# Mutating a nanobody against a bacterial DUF2203 family protein

Target, a bacterial DUF2203 family protein: MADQTTSDVKTFSVEQAQRALVYVRPILEELRSLFREFTDLREALADRSLIGNKRGEKIDRLEVVKDEIIRCSDEIERLGAQVKSFEEGLIDFPYRRPSGAIVLLCFKLGEEAITHWHEAEAGFGGRRPLNTLD

Starting nanobody, numbered sequentially rather than by an antibody scheme: QVQLVESGGGLVQAGGSLRLSCAASGSSVTPDKMGWYRQAPGKQRELVAAITLDGTIKYADSVKGRFTLSRDNAKNTVYLQMNSLKPEDTAVYYCNVEFVREYWGQGTQVTVSS

Computed backbone of the complex, before any changes:
């Protein structure tokens, strides 16, 4: 946290983050759906009565789902955004303040746009309205 | 992303005890695997203890009977109780959590003086 260097992090202007969100939102929706399927498959495979071909099919599907989650996550990471919760569809976009400090533009699936930001260590619960950002 | 917070390391005399704790945040689901690895200077990182989703616990031979791993699923937290510590246990201890991919803590130093 205190050792964070601002030169190592890709950052977004507010406008850049809003535009990136158009691209990212469907990927984030897919991630949330894939993660739910991942957890459902794990729960099903924990059932000792699941055997034979039906068990094998779920094992095969679990492997595919894991690969897809990784692929989608890597795509978002390459853009410089940070998925903070697959389950809730929570994503942050790094933003450089005029001071040089890095903070996070925050979006959650269900919201219409990026409308909040927070300090790196504050998380979703500490987010503030975008109009308070310099 | 999953974040790991490790605590409980420090300096202790041989024969003493320490308890390490690792809390995983950023996900509400139980990890496939949680545990501890350690790395002494100049050596490769090695497994100390891990617990899988089904509750199976595996220990390194060198710590069996001395270390106990336990898990609190409500808090996504794993604990390592280390008893009868030896100088050979001196290392940086890393929390390891596996979901779809692996996550590693920053490490906590454990130093056992003779």
């Amino acid at each position: 946290m205190a050792d964070q260097t601002t030169s190592d992090v890709k950052t977004f202007s507010v406008e850049q983050a809003q535009r990136a969100l158009v691209y990212v939102r469907p990927i984030l929706e897919e991630l949330r759906s894939l993660f739910r399927e991942f957890t459902d498959l794990r729960e099903a495979l924990a059932d000792r009565s699941l055997i034979g071909n039906k068990r094998g099919e779920k094992i095969d599907r679990l492997e595919v789902v894991k690969d897809e989650i990784i692929r989608c996550s890597d795509e978002i990471e390459r853009l410089g955004a940070q998925v903070k919760s697959f389950e809730e569809g929570l994503i942050d976009f790094p933003y450089r303040r005029p001071s040089g400090a890095i903070v996070l533009l925050c979006f959650k699936l269900g919201e219409e746009a990026i409308t909040h930001w927070h300090e790196a260590e504050a998380g979703f619960g500490g987010r503030r309205p975008l109009n308070t950002l310099d | 992303q999953v974040q790991l917070v490790e605590s409980g390391g420090g300096l202790v005399q041989a024969g003493g005890s320490l308890r390490l704790s690792c809390a995983a945040s950023g996900s509400s689901v139980t990890p496939d695997k949680m545990g501890w690895y350690r790395q002494a200077p100049g050596k490769q990182r090695e497994l100390v203890a891990a617990i899988t989703l089904d509750g199976t616990i595996k220990y390194a031979d060198s710590v069996k009977g001395r270390f106990t791993l336990s898990r609190d699923n409500a808090k996504n937290t794993v604990y390592l109780q280390m008893n009868s510590l030896k100088p050979e246990d001196t290392a940086v201890y890393y929390c390891n959590v596996e979901f779809v991919r692996e996550y590693w803590g920053q490490g906590t130093q454990v130093t056992v003086s003779s």

All structures and binding changes here were computed, not measured in the lab.

## Round 1: T30H/V100T

The T30H/V100T variant was compared with the starting nanobody, and its predicted binding was worse. In CDR1, Thr30 had made a backbone hydrogen bond to target Arg42. In CDR3, Val100 had rested against the target's helical residues Phe38, Lys66, Ile69 and Ile70. Threonine puts a hydroxyl into that largely greasy patch, a plausible cost, but the variant could not be placed reliably and neither mutation was tested alone.

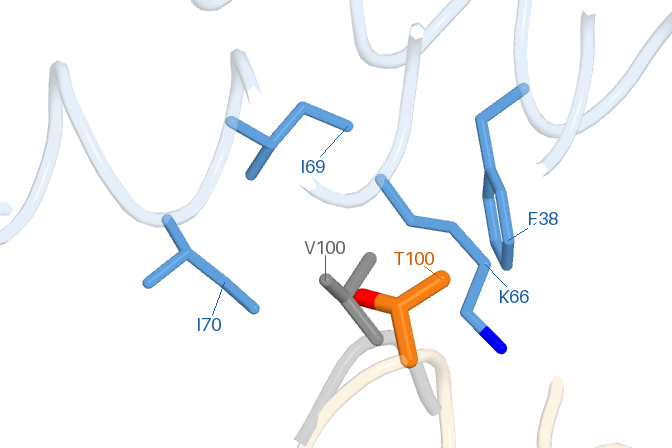
V100T laid onto the earlier pose near target Phe38, Lys66, Ile69 and Ile70, with the old side chain gray, the new one orange and target residues blue. The close-ups each come from a single predicted structure, whose polar contacts are dashed; the description keeps to bonds found in a majority of the models.

## Round 2: T30S/P31F

Carrying T30S/P31F, the binder was predicted to be impaired relative to the starting design, which remained the working design. Pro31 had only grazed target Arg42, next to Thr30's backbone bond. Replacing a rigid proline and a branched threonine may have loosened CDR1, though there was no dependable pose to check this against.

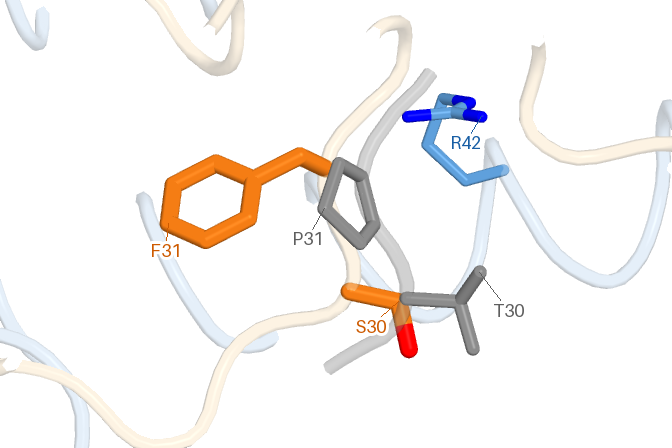
T30S/P31F shown with target Arg42.

## Round 3: K33E

Applied to the working design, K33E favored binding in the prediction and was kept. Neither lysine nor glutamate at this CDR1 position touched the target consistently, so contacts did not explain the gain. The charge reversal might have suited the approach to the target's positive Arg42.

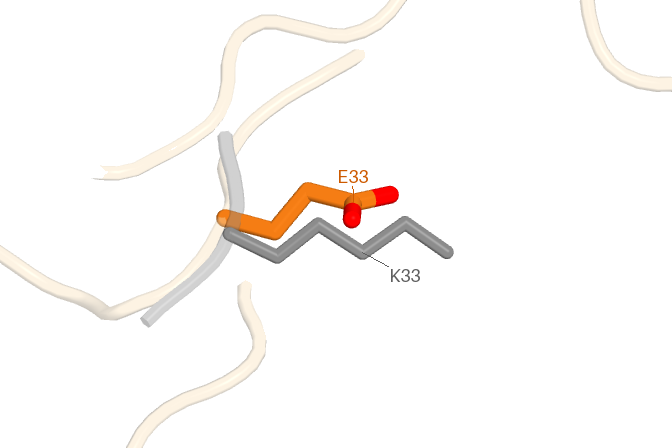
K33E, with no target residue close enough to draw.

## Round 4: S27D

Predicted affinity improved after S27D, which joined the working design. Ser27 in CDR1 had made no lasting contact. Asp27 lay against target Phe35, Ser85 and Phe86, and hydrogen-bonded to Ser85 and the backbone of Phe86 and Glu87. A short carboxylate is a good acceptor for a loop's backbone NH groups, which apparently outweighed the nearby negative charge of Glu87. The binder's Gln1 also gained contact with target Lys84 and Phe86, while its Leu53 lost its packing against Arg42.

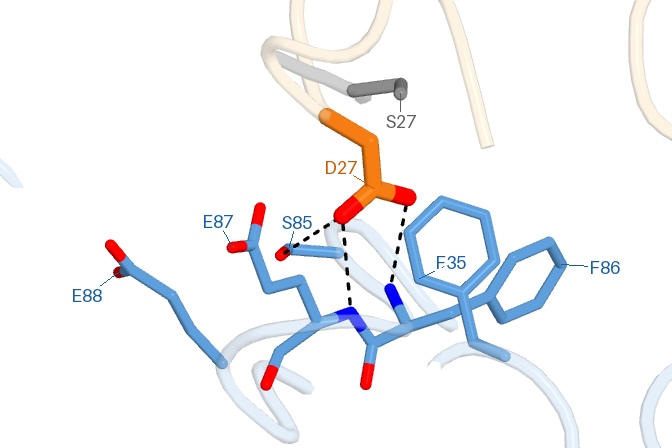
S27D shown with target Phe35, Ser85, Phe86, Glu87 and Glu88.

## Round 5: S28D/D32Y

The S28D/D32Y variant was predicted to bind better than the working design and replaced it. Ser28 had brushed target Glu87, whereas Asp28 had no regular partner. Position 32 traded aspartate's salt bridge with target Arg42 for tyrosine packing against Phe38 and Arg42. An aromatic ring suits both a phenyl group and arginine's flat face, making Tyr32 the likelier contributor, although it was not isolated.

Elsewhere in the binder, the backbone bond to Arg42 passed from Thr30 to Pro31, Val29 left target Phe35 and Thr39, and Phe99 reached target Phe86.

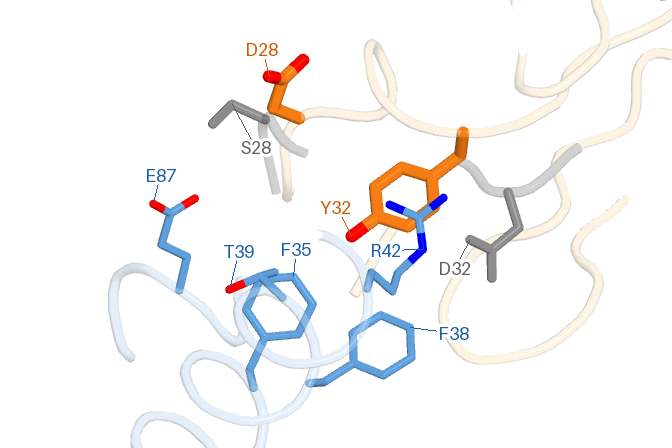
S28D/D32Y shown with target Phe35, Phe38, Thr39, Arg42 and Glu87.

## Round 6: I57T/F99L

With I57T/F99L, the binder was severely impaired in modelled binding, and the pair was dropped. Position 57 in CDR2 stayed clear of the target with either residue. In CDR3, Phe99 had packed against target Phe35 and Phe86, but Leu99 only skimmed Phe38, Arg42 and Lys66 in a shifted pose.

The binder's Gln1 lost target Val83, Lys84 and Phe86, and its Asp28 approached the like-charged Glu87. New contacts from binder Glu98 to Lys66 (a salt bridge) and Leu53 to Arg42 evidently did not compensate. Which mutation caused the shift was unclear.

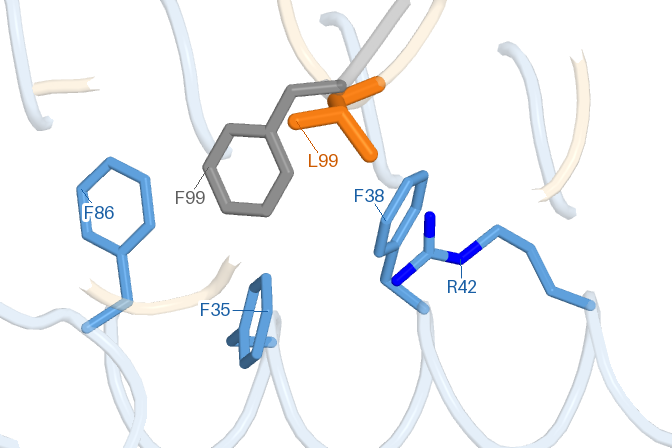
F99L shown with target Phe35, Phe38, Arg42 and Phe86.

## Round 7: L53E/F99L

L53E/F99L favored binding in the model, and both mutations were carried forward. Leu53 in CDR2 had hardly reached target Arg42, while Glu53 formed a salt bridge with it. This time Leu99 held on to target Phe35, though not Phe86. The binder's Gln1 gained a hydrogen bond to the target's Val83 backbone, and Gln3 met Lys84. Binder Asp27 no longer sat close to Glu87's charge, and Val100 lost Phe86.

Since F99L appeared in both this round and the last, its companion mutation seemed to matter, with the new salt bridge a plausible source of the gain.

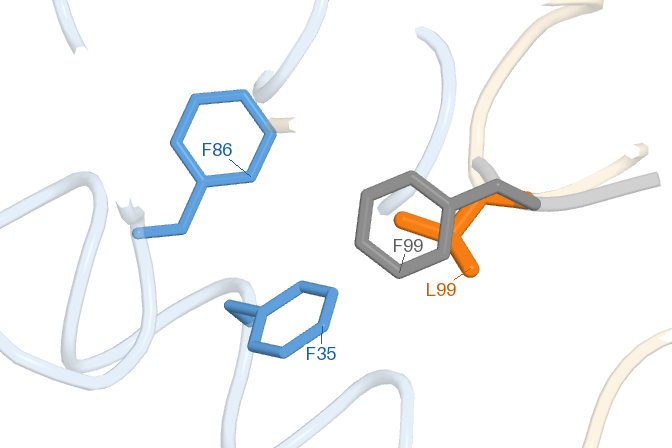
F99L shown with target Phe35 and Phe86.

## Round 8: G26E

Predicted affinity fell sharply after G26E, so it was discarded. Gly26 in CDR1 had lightly touched the target strand at Lys84 and Ser85. Despite the nearby lysine, glutamate yielded no trustworthy pose. A side chain may not fit there, or the loop may need backbone angles that favor glycine.

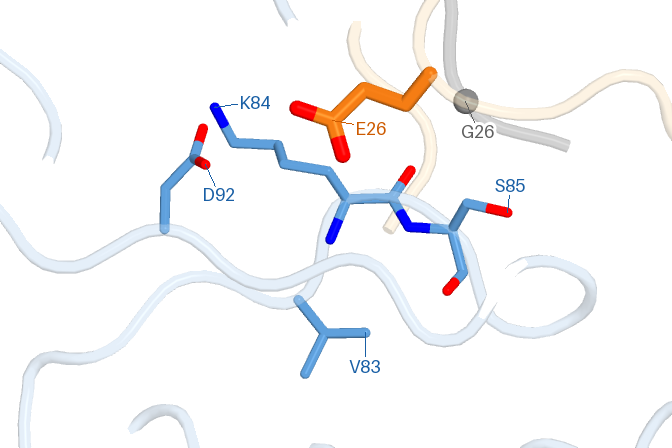
G26E laid onto the earlier pose near target Val83, Lys84, Ser85 and Asp92.

## Round 9: Y32F/Y103R

The Y32F/Y103R variant was judged a worse binder in the prediction and was not kept. Phe32 packed against target Phe38 and Arg42 as tyrosine had. Position 103 in CDR3 swapped a glancing contact with target Phe86 for one with Glu77. Binder Leu99 gained Phe86, and Val100 and Arg101 gained contacts with Ile70, but Gln1 lost its packing on Val83 and Lys84. That loss may have mattered, though it could not be assigned to either mutation.

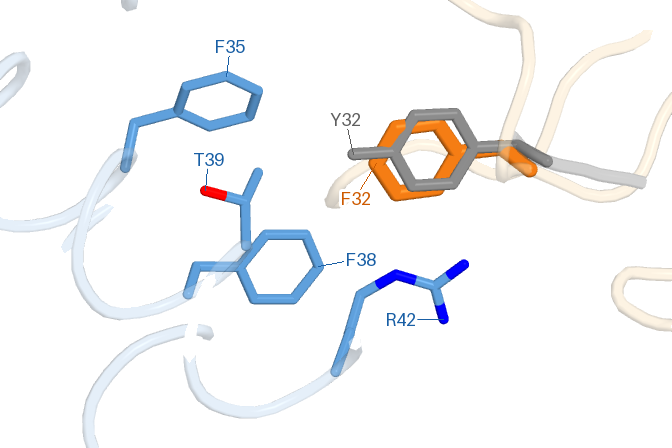
Y32F shown with target Phe35, Phe38, Thr39 and Arg42.

## Round 10: D27S

Carrying the reversion D27S, the binder was expected to bind far more weakly, so Asp27 stayed. Serine kept only a faint contact with target Phe35 and none of the hydrogen bonds to Ser85, Phe86 and Glu87. The binder also lost Gln1's bond to Val83 and Val100's contact with Phe35. Mirroring round 4, this suggested that Asp27 steadied the wider interface.

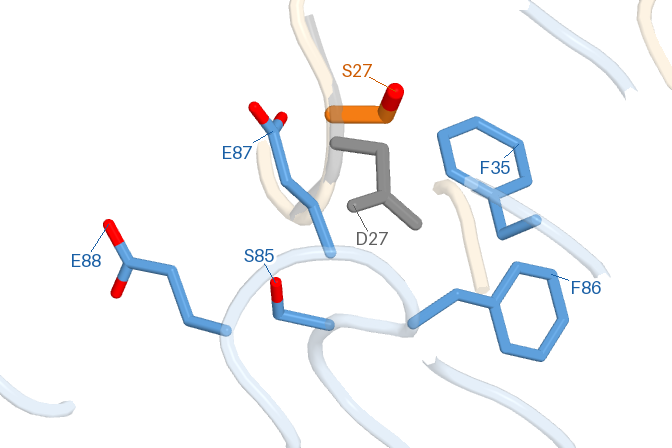
D27S shown with target Phe35, Ser85, Phe86, Glu87 and Glu88.

## Round 11: G26S/D27F

Applied to the working design, G26S/D27F strongly disfavored predicted binding and was rejected. Ser26 grazed target Lys84 and Ser85 much as glycine had. Phe27 leaned on target Phe35, but its ring could not replace aspartate's hydrogen bonds. Binder Gln1 also lost its bond to Val83 and its packing on Lys84 and Phe86.

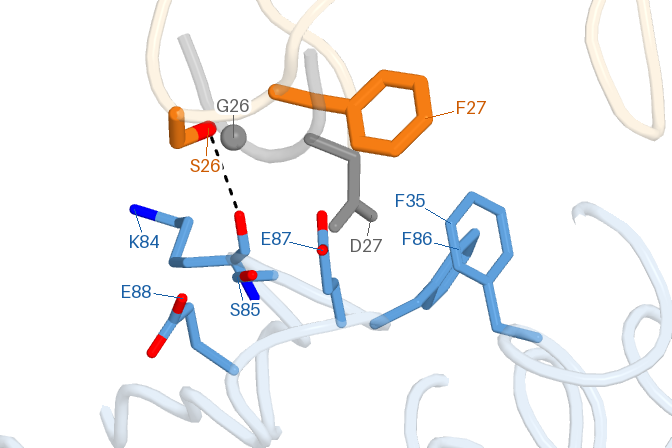
G26S/D27F shown with target Phe35, Lys84, Ser85, Phe86, Glu87 and Glu88.

## Round 12: D27F

Modelled affinity was greatly reduced after D27F alone, and the working design stood. No reliable pose emerged, but replacing Asp27 was enough for a large loss even with Gly26 intact. Despite the target's neighboring phenylalanines, this spot appeared to need hydrogen-bond acceptors more than aromatic bulk.

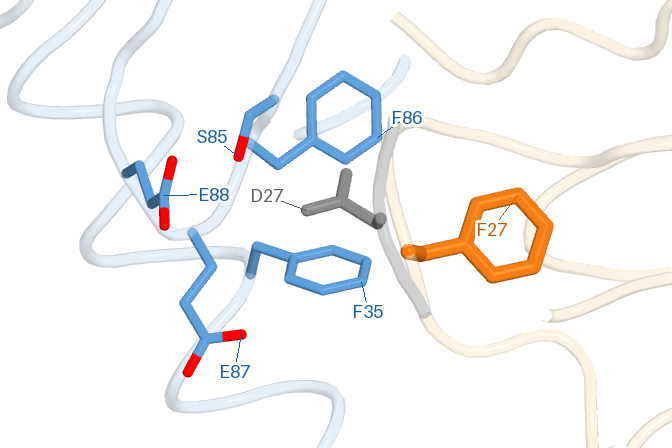
D27F shown with target Phe35, Ser85, Phe86, Glu87 and Glu88.

## Round 13: G26Y/E53D

The G26Y/E53D variant was predicted to bind far worse and was set aside, with no convincing pose. Aspartate kept Glu53's charge but shortened its reach toward target Arg42, while tyrosine put a large ring where glycine had bordered Lys84 and Ser85. Given round 8, G26Y alone might have sufficed, so little could be concluded about Asp53.

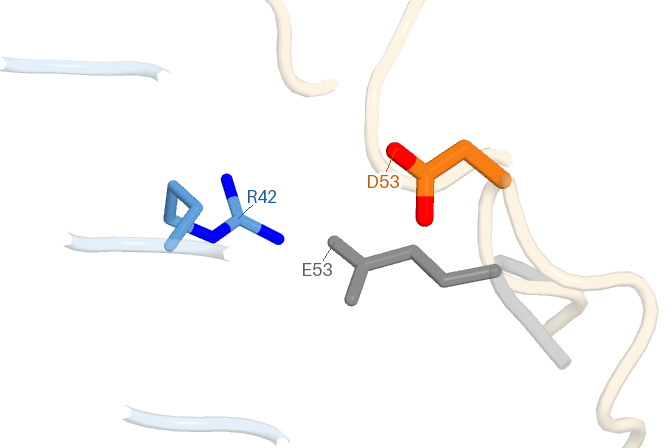
E53D shown with target Arg42.

## Round 14: L99F/Y103A

With L99F/Y103A, the binder was essentially unchanged in predicted binding, and the pair was not adopted. Phe99 added target Phe86 to its Phe35 contact. Ala103 gave up tyrosine's slight touch on Phe86, and binder Gln1 lost its bond to Val83. These changes may have offset one another, or each may have mattered little.

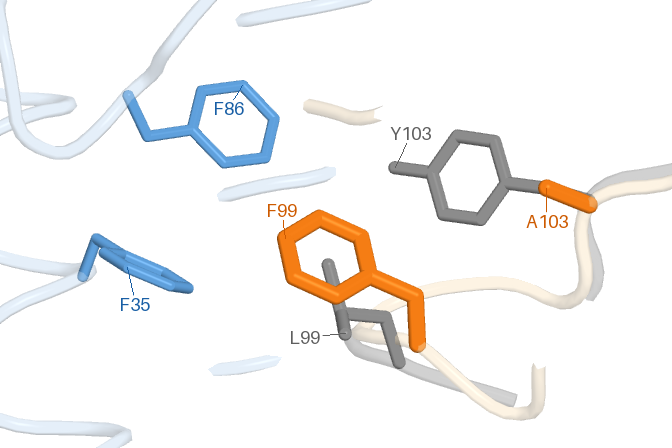
L99F/Y103A shown with target Phe35 and Phe86.

## Round 15: G26N

G26N heavily disfavored binding in the model, so Gly26 remained. The variant could not be positioned with confidence. Asparagine often tolerates glycine-like backbone angles, so the result hinted at limited room beside target Lys84 and Ser85, without ruling out an effect on loop shape.

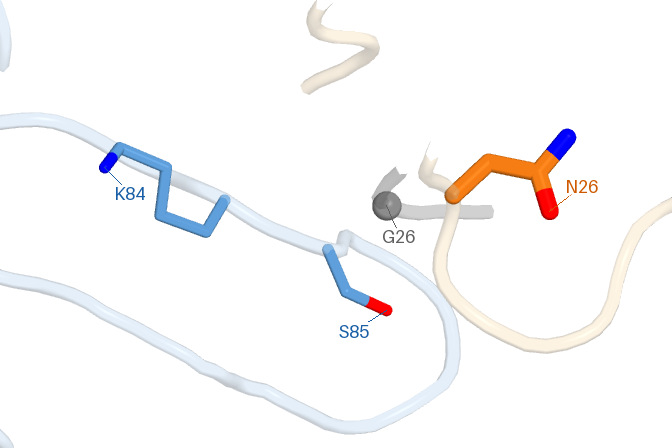
G26N laid onto the earlier pose near target Lys84 and Ser85.

## Round 16: P31E

Predicted affinity was about the same after P31E, and Pro31 was retained. Both residues hydrogen-bonded to target Arg42 through the backbone, and glutamate added no salt bridge, which probably explained why the side chain made little difference.

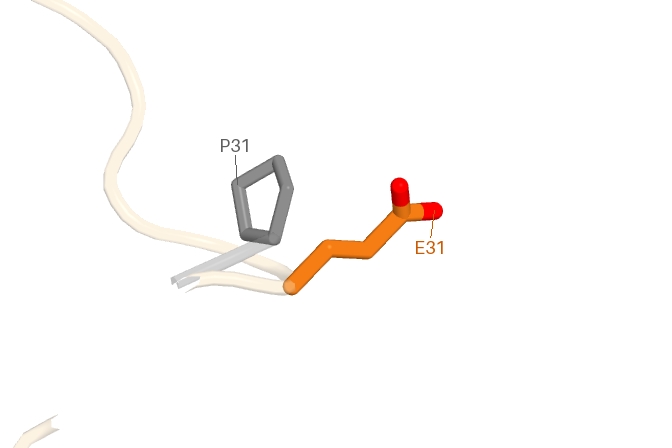
P31E, with no target residue near enough to be drawn.

## The final design and what the target wants

The best design was the one from round 7, carrying S27D/S28D/D32Y/K33E/L53E/F99L. It was predicted to bind far better than the start, with a confidently modelled interface.

Final sequence: QVQLVESGGGLVQAGGSLRLSCAASGDDVTPYEMGWYRQAPGKQRELVAAITEDGTIKYADSVKGRFTLSRDNAKNTVYLQMNSLKPEDTAVYYCNVELVREYWGQGTQVTVSS

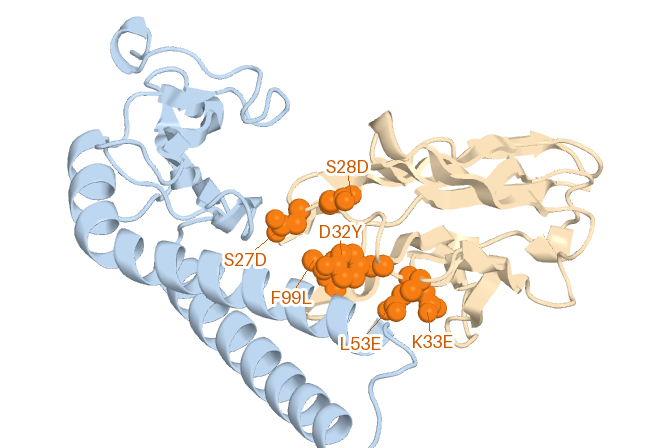
The whole final complex, with the target pale blue, the binder pale orange and side chains that differ from the start as orange spheres.

The predictions most clearly favored Asp27, hydrogen-bonded to the target's Ser85 to Glu87 segment, with glycine before it at 26. Nearby, framework Gln1 and Gln3 lay along the target strand, and Gln1 lost contacts in several weaker variants.

Around target Arg42, the favored designs offered an aromatic Tyr32 that also covered Phe38, an acidic Glu53 and a backbone bond from position 31, where proline or glutamate served. Glu33 helped without direct contact. CDR3 met the helices with leucine or phenylalanine at 99 against Phe35, hydrophobic Val100 against Phe35, Phe38 and Ile69, and positive Arg101 paired with Asp74.

The predictions argued against serine or phenylalanine at 27 and against replacing Gly26. Changes at 30, V100T, I57T, Y32F and Y103R also warranted caution, although they were only tried in pairs.